# Minibinder design against a pentapeptide repeat protein

The target was a pentapeptide repeat-containing protein from Candidatus Uhrbacteria.

Target sequence: MIIPTERLVSLRALCQMVIRLGGWRKVIEQYRATHKGPPDLSYLDVSESGMTQMGFDAYDDHVRLTLRCFDAADLRNAILDYAYIPEGSFKAANLDRAQCRQTNFSGSSFIQASLHKTDVREAIFLDVRFSGTEIAYLIR

Starting binder: GMSLEEAIKELAKSVAEDRGMIFEGVEIDPDSKSTESLEELKEIAEERGKERIAEIVDEEIERRRRQ

Co-folded model of the target and the binder:
């Protein structure tokens, strides 16, 4: 997928913060404290290819795992449309009312995540894990 | 017969088709499901006319109530 140029610059800056702060939880927390709208992660591509396109070393385990770590992140109302987050970790993340249209979550884990009223039209849940409760509210 | 996990996956696949989702290779731990989430699944199954699935879910709800 071709990322729009403006999105690539914004997403790279966020990813630099993710590396510095050790994951998305703190970055999203700071985003919410400094912005009026919901976090916009649309088109985020943290596959090896997407990381390389943003200038990160996708083969550094720390970089790869950290950019895919959304554990405990407050993603309520976040915009994840068209994002590619392979093998992501969303343990205990809150994705309530998030927009995840055409989002690719292949290989990701949603253990203890919250997915109430999450918009998942055309999303890809290939080889993903749920602890159970998530699926009931995901398919409501 | 169909297990609880198989029933939940079958119901989820039915909903996924309506939404254009890809829902394959999903792993679900049915023992971690709350009774509240099972009630939601039963309602969804009934709304979609999935009587066998609704019965399987209801039996687990009743099993938990007897504890």

All structures and outcomes here were computed, so they reflect predictions rather than measured binding.

## The binder's loops and nearby positions

In round 1, S32L/K33Q was predicted to boost binding greatly. Both binder loop residues had only grazed the target. Now L32 rested against target G132, while Q33 hydrogen-bonded to the backbone of target T133 and I135 and packed against I135. Binder S34 also gained a hydrogen bond to target E134, and binder E27 a salt bridge to target R129. The pair probably anchored the loop, and this became the best design so far.

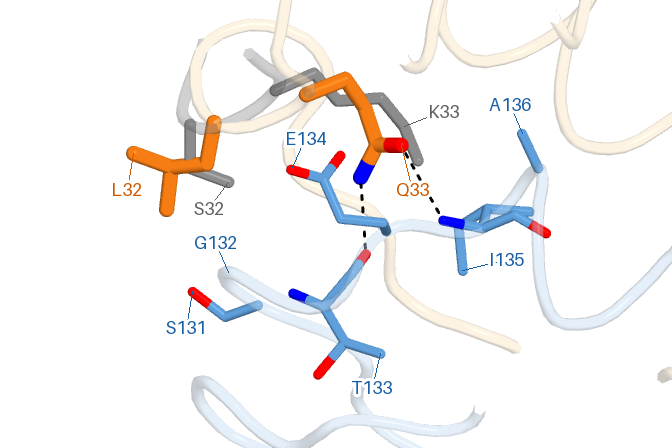
S32L/K33Q beside target S131–A136, with old side chains gray, new ones orange and target residues blue. In every panel, a dashed line is a polar contact in that particular model; the text goes by what most predictions agree on, which may be fewer bonds.

Round 2 tried M21V/E24V/Q33F, and the modelled interaction got much weaker, so the edits were dropped. The valines, in a loop and the first strand, preserved the earlier contacts. F33 lay against target G132 and I135 but lacked glutamine's amide for bonding to the backbone, a plausible cause of the decline.

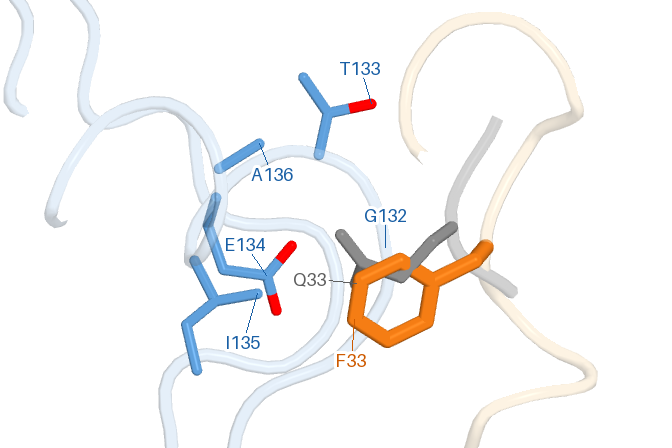
Q33F near target G132–A136.

With G25W/I44M, round 3 was far less likely to bind, by the model, and was discarded. Binder loop residue G25 had skimmed target D127 and V128, while I44 in the second helix had met target I139 and R140. The variant could not be placed reliably, leaving no new contacts to explain the result.

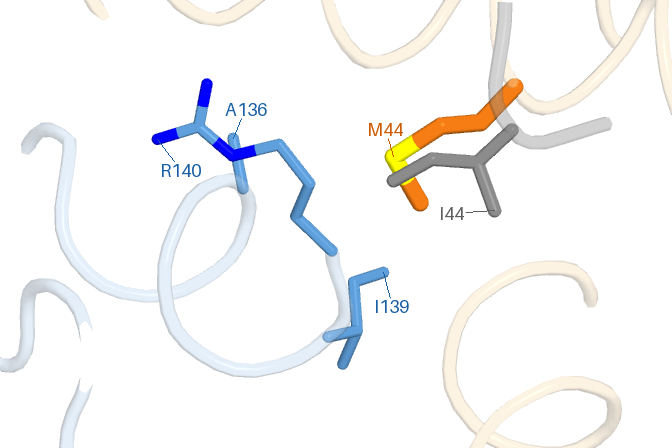
I44M with target A136, I139 and R140.

## The paired strands and their flanks

Round 4's strand edits, F23M/E27W, were predicted to diminish binding sharply and were not kept. M23 still touched target F125 but lost F130. W27 retained the backbone bonds to target V128 and F130 but could not form the salt bridge with R129. Either the lost aromatic packing or the lost charge could have mattered.

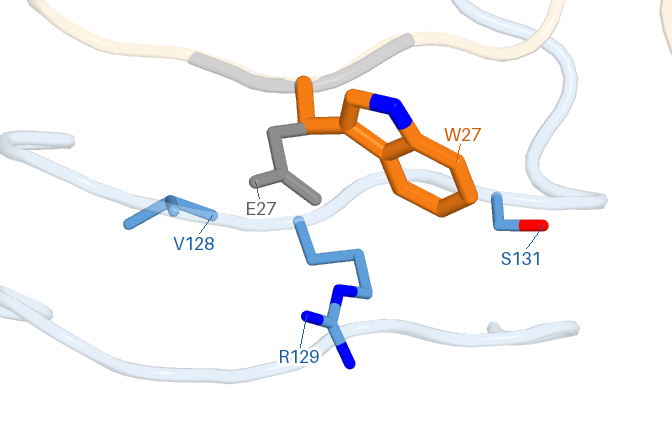
E27W alongside target V128, R129 and S131.

In round 5, E27R alone made the modelled interaction much weaker. Its backbone bonds survived, but a positive side chain now sat close to target R129, suggesting that attraction had turned into repulsion. Binder R19 and E24 also lost backbone bonds to target E122 and F125, respectively. The binder kept E27.

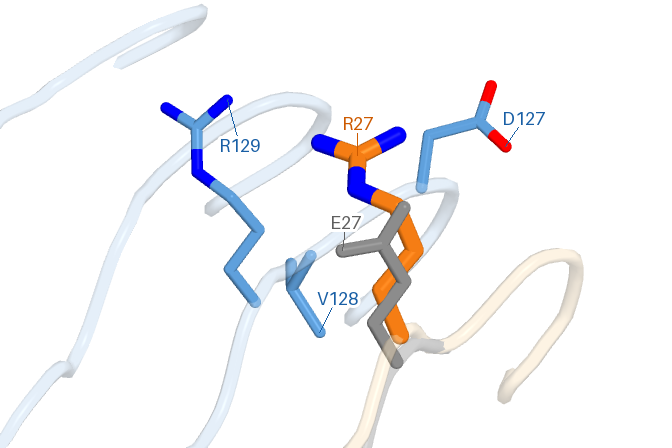
E27R next to target D127, V128 and R129.

Round 6 introduced M21K/E47D, which left the design far less likely to bind, by the model. Binder loop residue M21 had packed against target V120 and F125, and E47 in the second helix had formed a salt bridge with target R140. No dependable bound structure emerged, so a charge on a hydrophobic patch and an acid with too little reach were only possible explanations. Neither edit was retained.

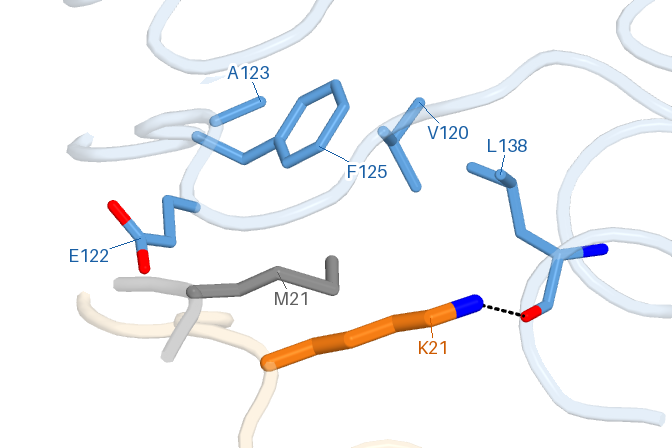
M21K among target V120, E122, A123, F125 and L138.

For V26L/S34D/E47A in round 7, predicted binding diminished greatly, and the edits were set aside. In the binder's loops, L26 still met target F130, but D34 traded hydrogen bonds to target E134 for a probably repulsive pairing of negative charges. A47 gave up the salt bridge to target R140.

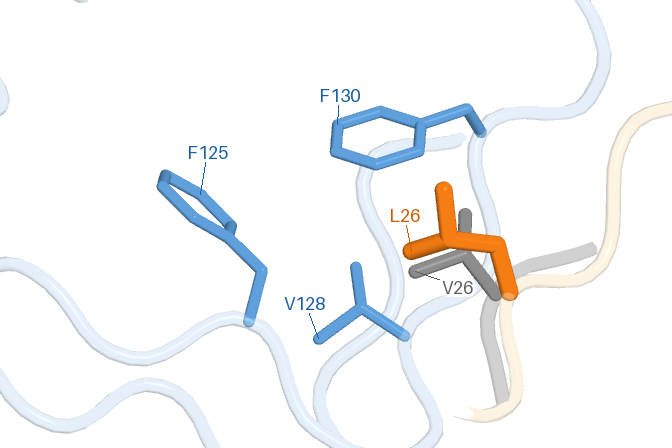
V26L with target F125, V128 and F130.

## Around the target's C-terminal end

Round 8 tested R19L/E47F, and the modelled interaction got weaker. In the binder's first helix, R19 had packed against target I139 and hydrogen-bonded to the backbone of L138, I139 and R140. L19 kept its backbone bond to target E122 and touched R121, but lost those terminal contacts, while F47 lost the salt bridge. Both edits seemingly loosened the hold on the target's end, and both were dropped.

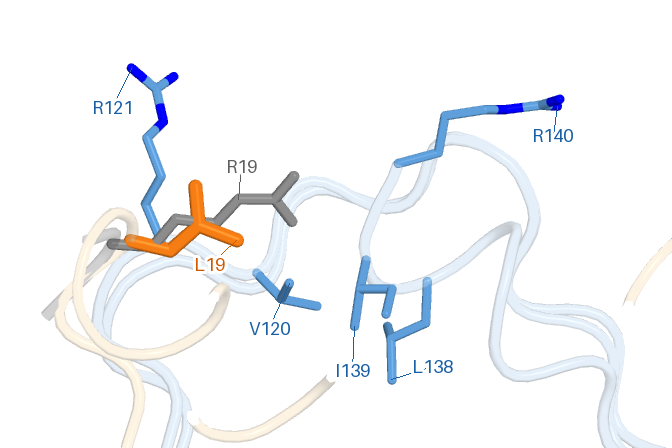
R19L near target V120, R121 and L138–R140.

In round 9, Q33L/S37G/K50L was predicted to diminish binding substantially and was discarded. L33 touched target G132 but lost glutamine's bonds to the backbone. Hydrogen bonds to target E134 vanished from both binder S34 and position 37 in the second helix. Position 50 had no stable contact either way, so the lost polar network seemed the likelier cause.

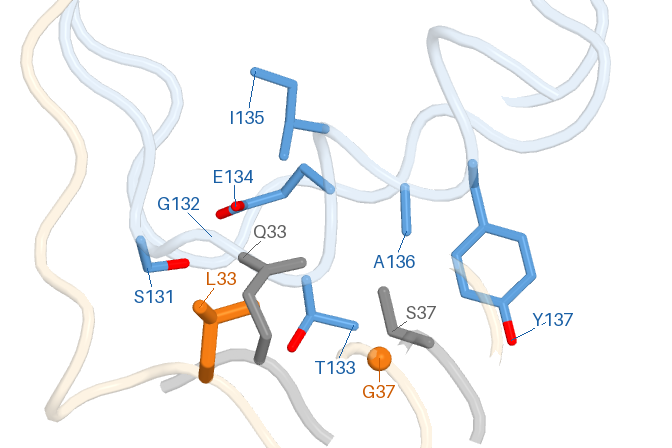
Q33L/S37G beside target S131–Y137.

Round 10's I22K/Q33L variant was less likely to bind, by the model, and was not kept. In the first strand, K22 preserved the backbone bonds to target A123 and F125 and the contact with I124. With L33, the loop again lost its hydrogen bonds to target T133, E134 and I135, which pointed to glutamine's value without isolating it.

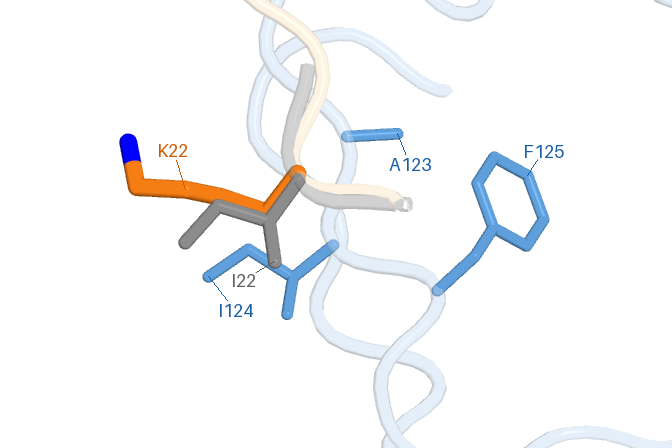
I22K along target A123, I124 and F125.

Round 11 made the single edit R19W, and the modelled interaction got stronger. Tryptophan gave up arginine's hydrogen bonds to the target's terminal backbone, but kept the backbone bond to E122 and packed across V120, I139 and R140. Its broad ring probably bridged a surface that leucine had not spanned in round 8. W19 joined the best design so far.

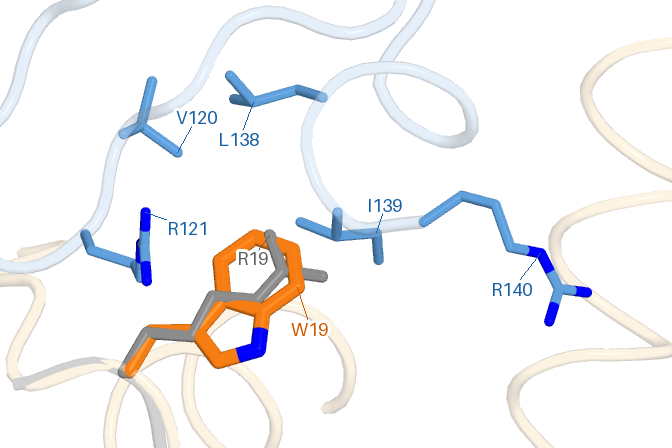
R19W near target V120, R121 and L138–R140.

In round 12, I22T/F23W/S37G was predicted to boost binding, and all three edits were carried forward. T22 maintained the strand contacts, while W23 added target L138 to its packing against F125 and F130. G37 lost serine's hydrogen bond to target E134, but binder D29 gained a backbone bond to target F130. The larger ring plausibly filled the hydrophobic patch better, although no variant tested it alone.

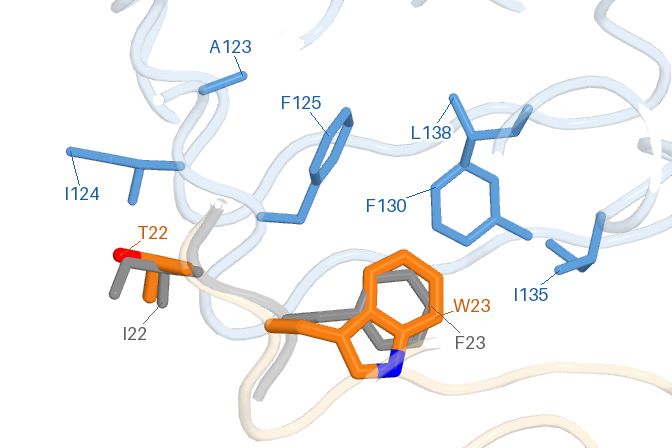
I22T/F23W with target A123–F125, F130, I135 and L138.

## The helix faces and interface rim

With A12I/E36F in round 13, the modelled interaction became much weaker, and the pair was dropped. In the first helix, I12 added target I135 to its contact with I139, while second-helix position 36 still only brushed target Y137. Binder I8 lost contact with target I135, and binder I44 with target A136, so the extra bulk may have shifted the helices.

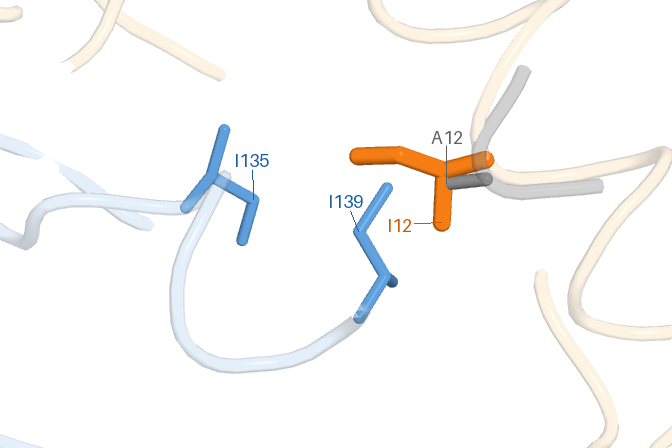
A12I facing target I135 and I139.

Round 14 applied E40W/L41T to the second helix, making the design far less likely to bind, by the model. W40 touched target R140 without the former salt bridge, and binder E43 lost its bridge to that arginine too. Neither edited position packed firmly against target A136 any longer. Lost charge pairing and looser packing probably both contributed, and the edits were discarded.

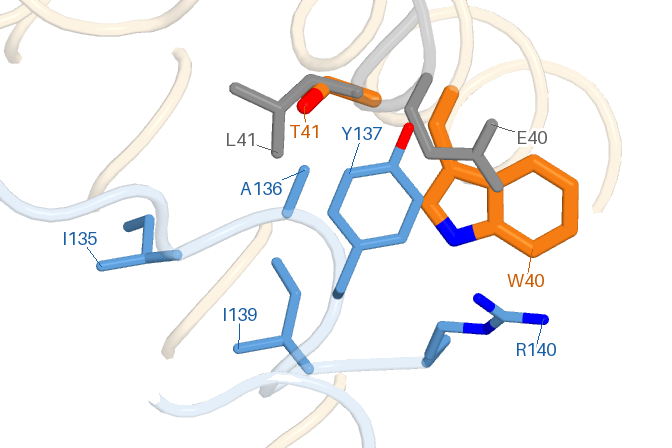
E40W/L41T with target I135–Y137, I139 and R140.

In round 15, E36P/E47L was predicted to diminish binding greatly and was not retained. Position 36 remained at the fringe of target Y137, while L47 lost the salt bridge to target R140. Proline may also have disturbed the second helix, though the contacts did not show this.

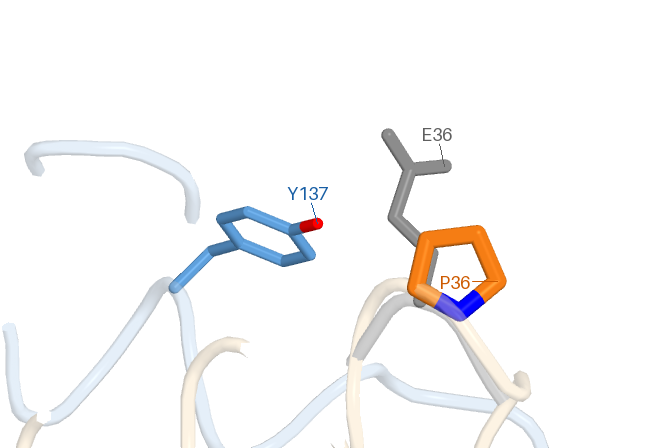
E36P beside target Y137.

Round 16 tried E36D/L41Q, and the modelled interaction got far weaker, so neither edit stayed. Binder E36 had scarcely reached target Y137, whereas L41 had packed against target A136. A polar glutamine might have suited that small hydrophobic surface poorly, but the predicted complex was too uncertain to tell.

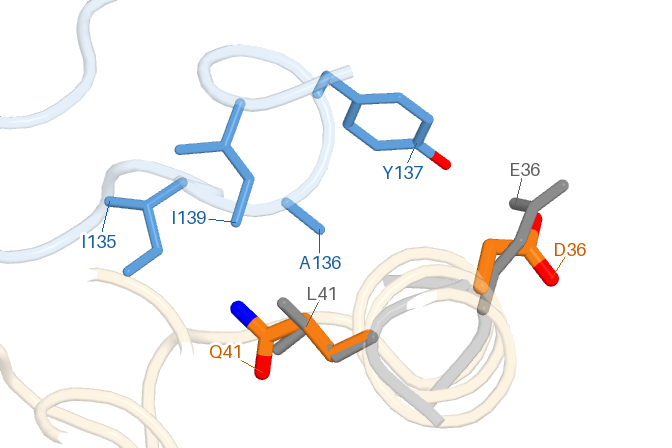
E36D/L41Q near target I135–Y137 and I139.

In round 17, E24W/L32S/E47Q made the design less likely to bind, by the model, and was dropped. W24 kept the strand bonds and added packing against target L126, while S32 hydrogen-bonded to the backbone of target G132. However, Q47 lost the salt bridge to target R140, and binder D29 its backbone bond to target F130. Such losses apparently outweighed the new contacts.

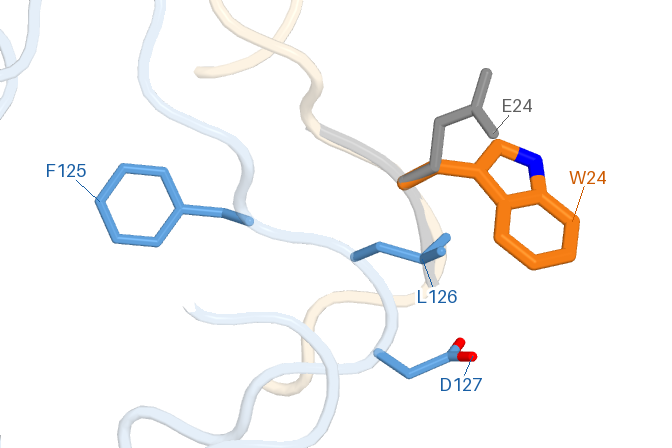
E24W alongside target F125, L126 and D127.

## The whole interface

The overall best design came from round 12 and carried R19W/I22T/F23W/S32L/K33Q/S37G. Its interface was predicted with confidence, and its modelled interaction was much stronger than that of the starting binder.

Final binder: GMSLEEAIKELAKSVAEDWGMTWEGVEIDPDLQSTEGLEELKEIAEERGKERIAEIVDEEIERRRRQ

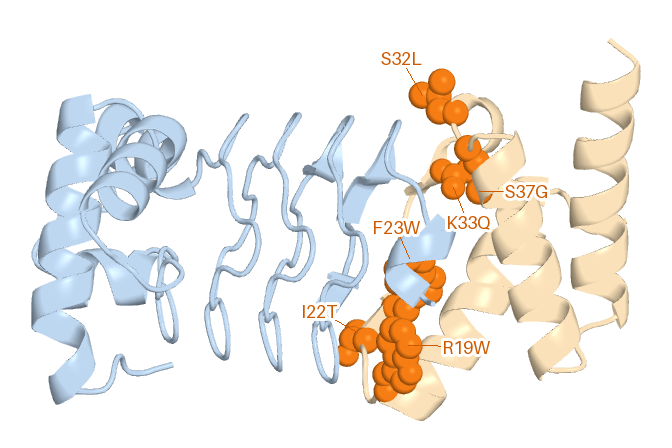
The final complex, with the target pale blue, the binder pale orange and side chains that differ from the start as orange spheres.

The predictions favored a binder that paired its backbone with target A123–F130 through positions 22, 24, 27 and 29, and covered the adjoining hydrophobic surface with M21 and large aromatics at 19 and 23. In the loop, they favored L32 with hydrogen-bonding Q33 and S34 against target G132–I135. Of the retained edits, only R19W was tested alone.

Against the target's terminal helix, the preferred binder offered hydrophobic I8, L11, V15, L41 and I44, with a small alanine at 12. Glutamates suited the target's arginines, with binder E27 near R129 and binder E40, E43 and E47 around R140.

The clearest thing to avoid, by the model, was a positive charge at binder position 27. Combined edits also argued against hydrophobic replacements for Q33, an acid at 34, bulk at 12, lysine at 21, polar residues at 41, and giving up the glutamate at 40 or 47.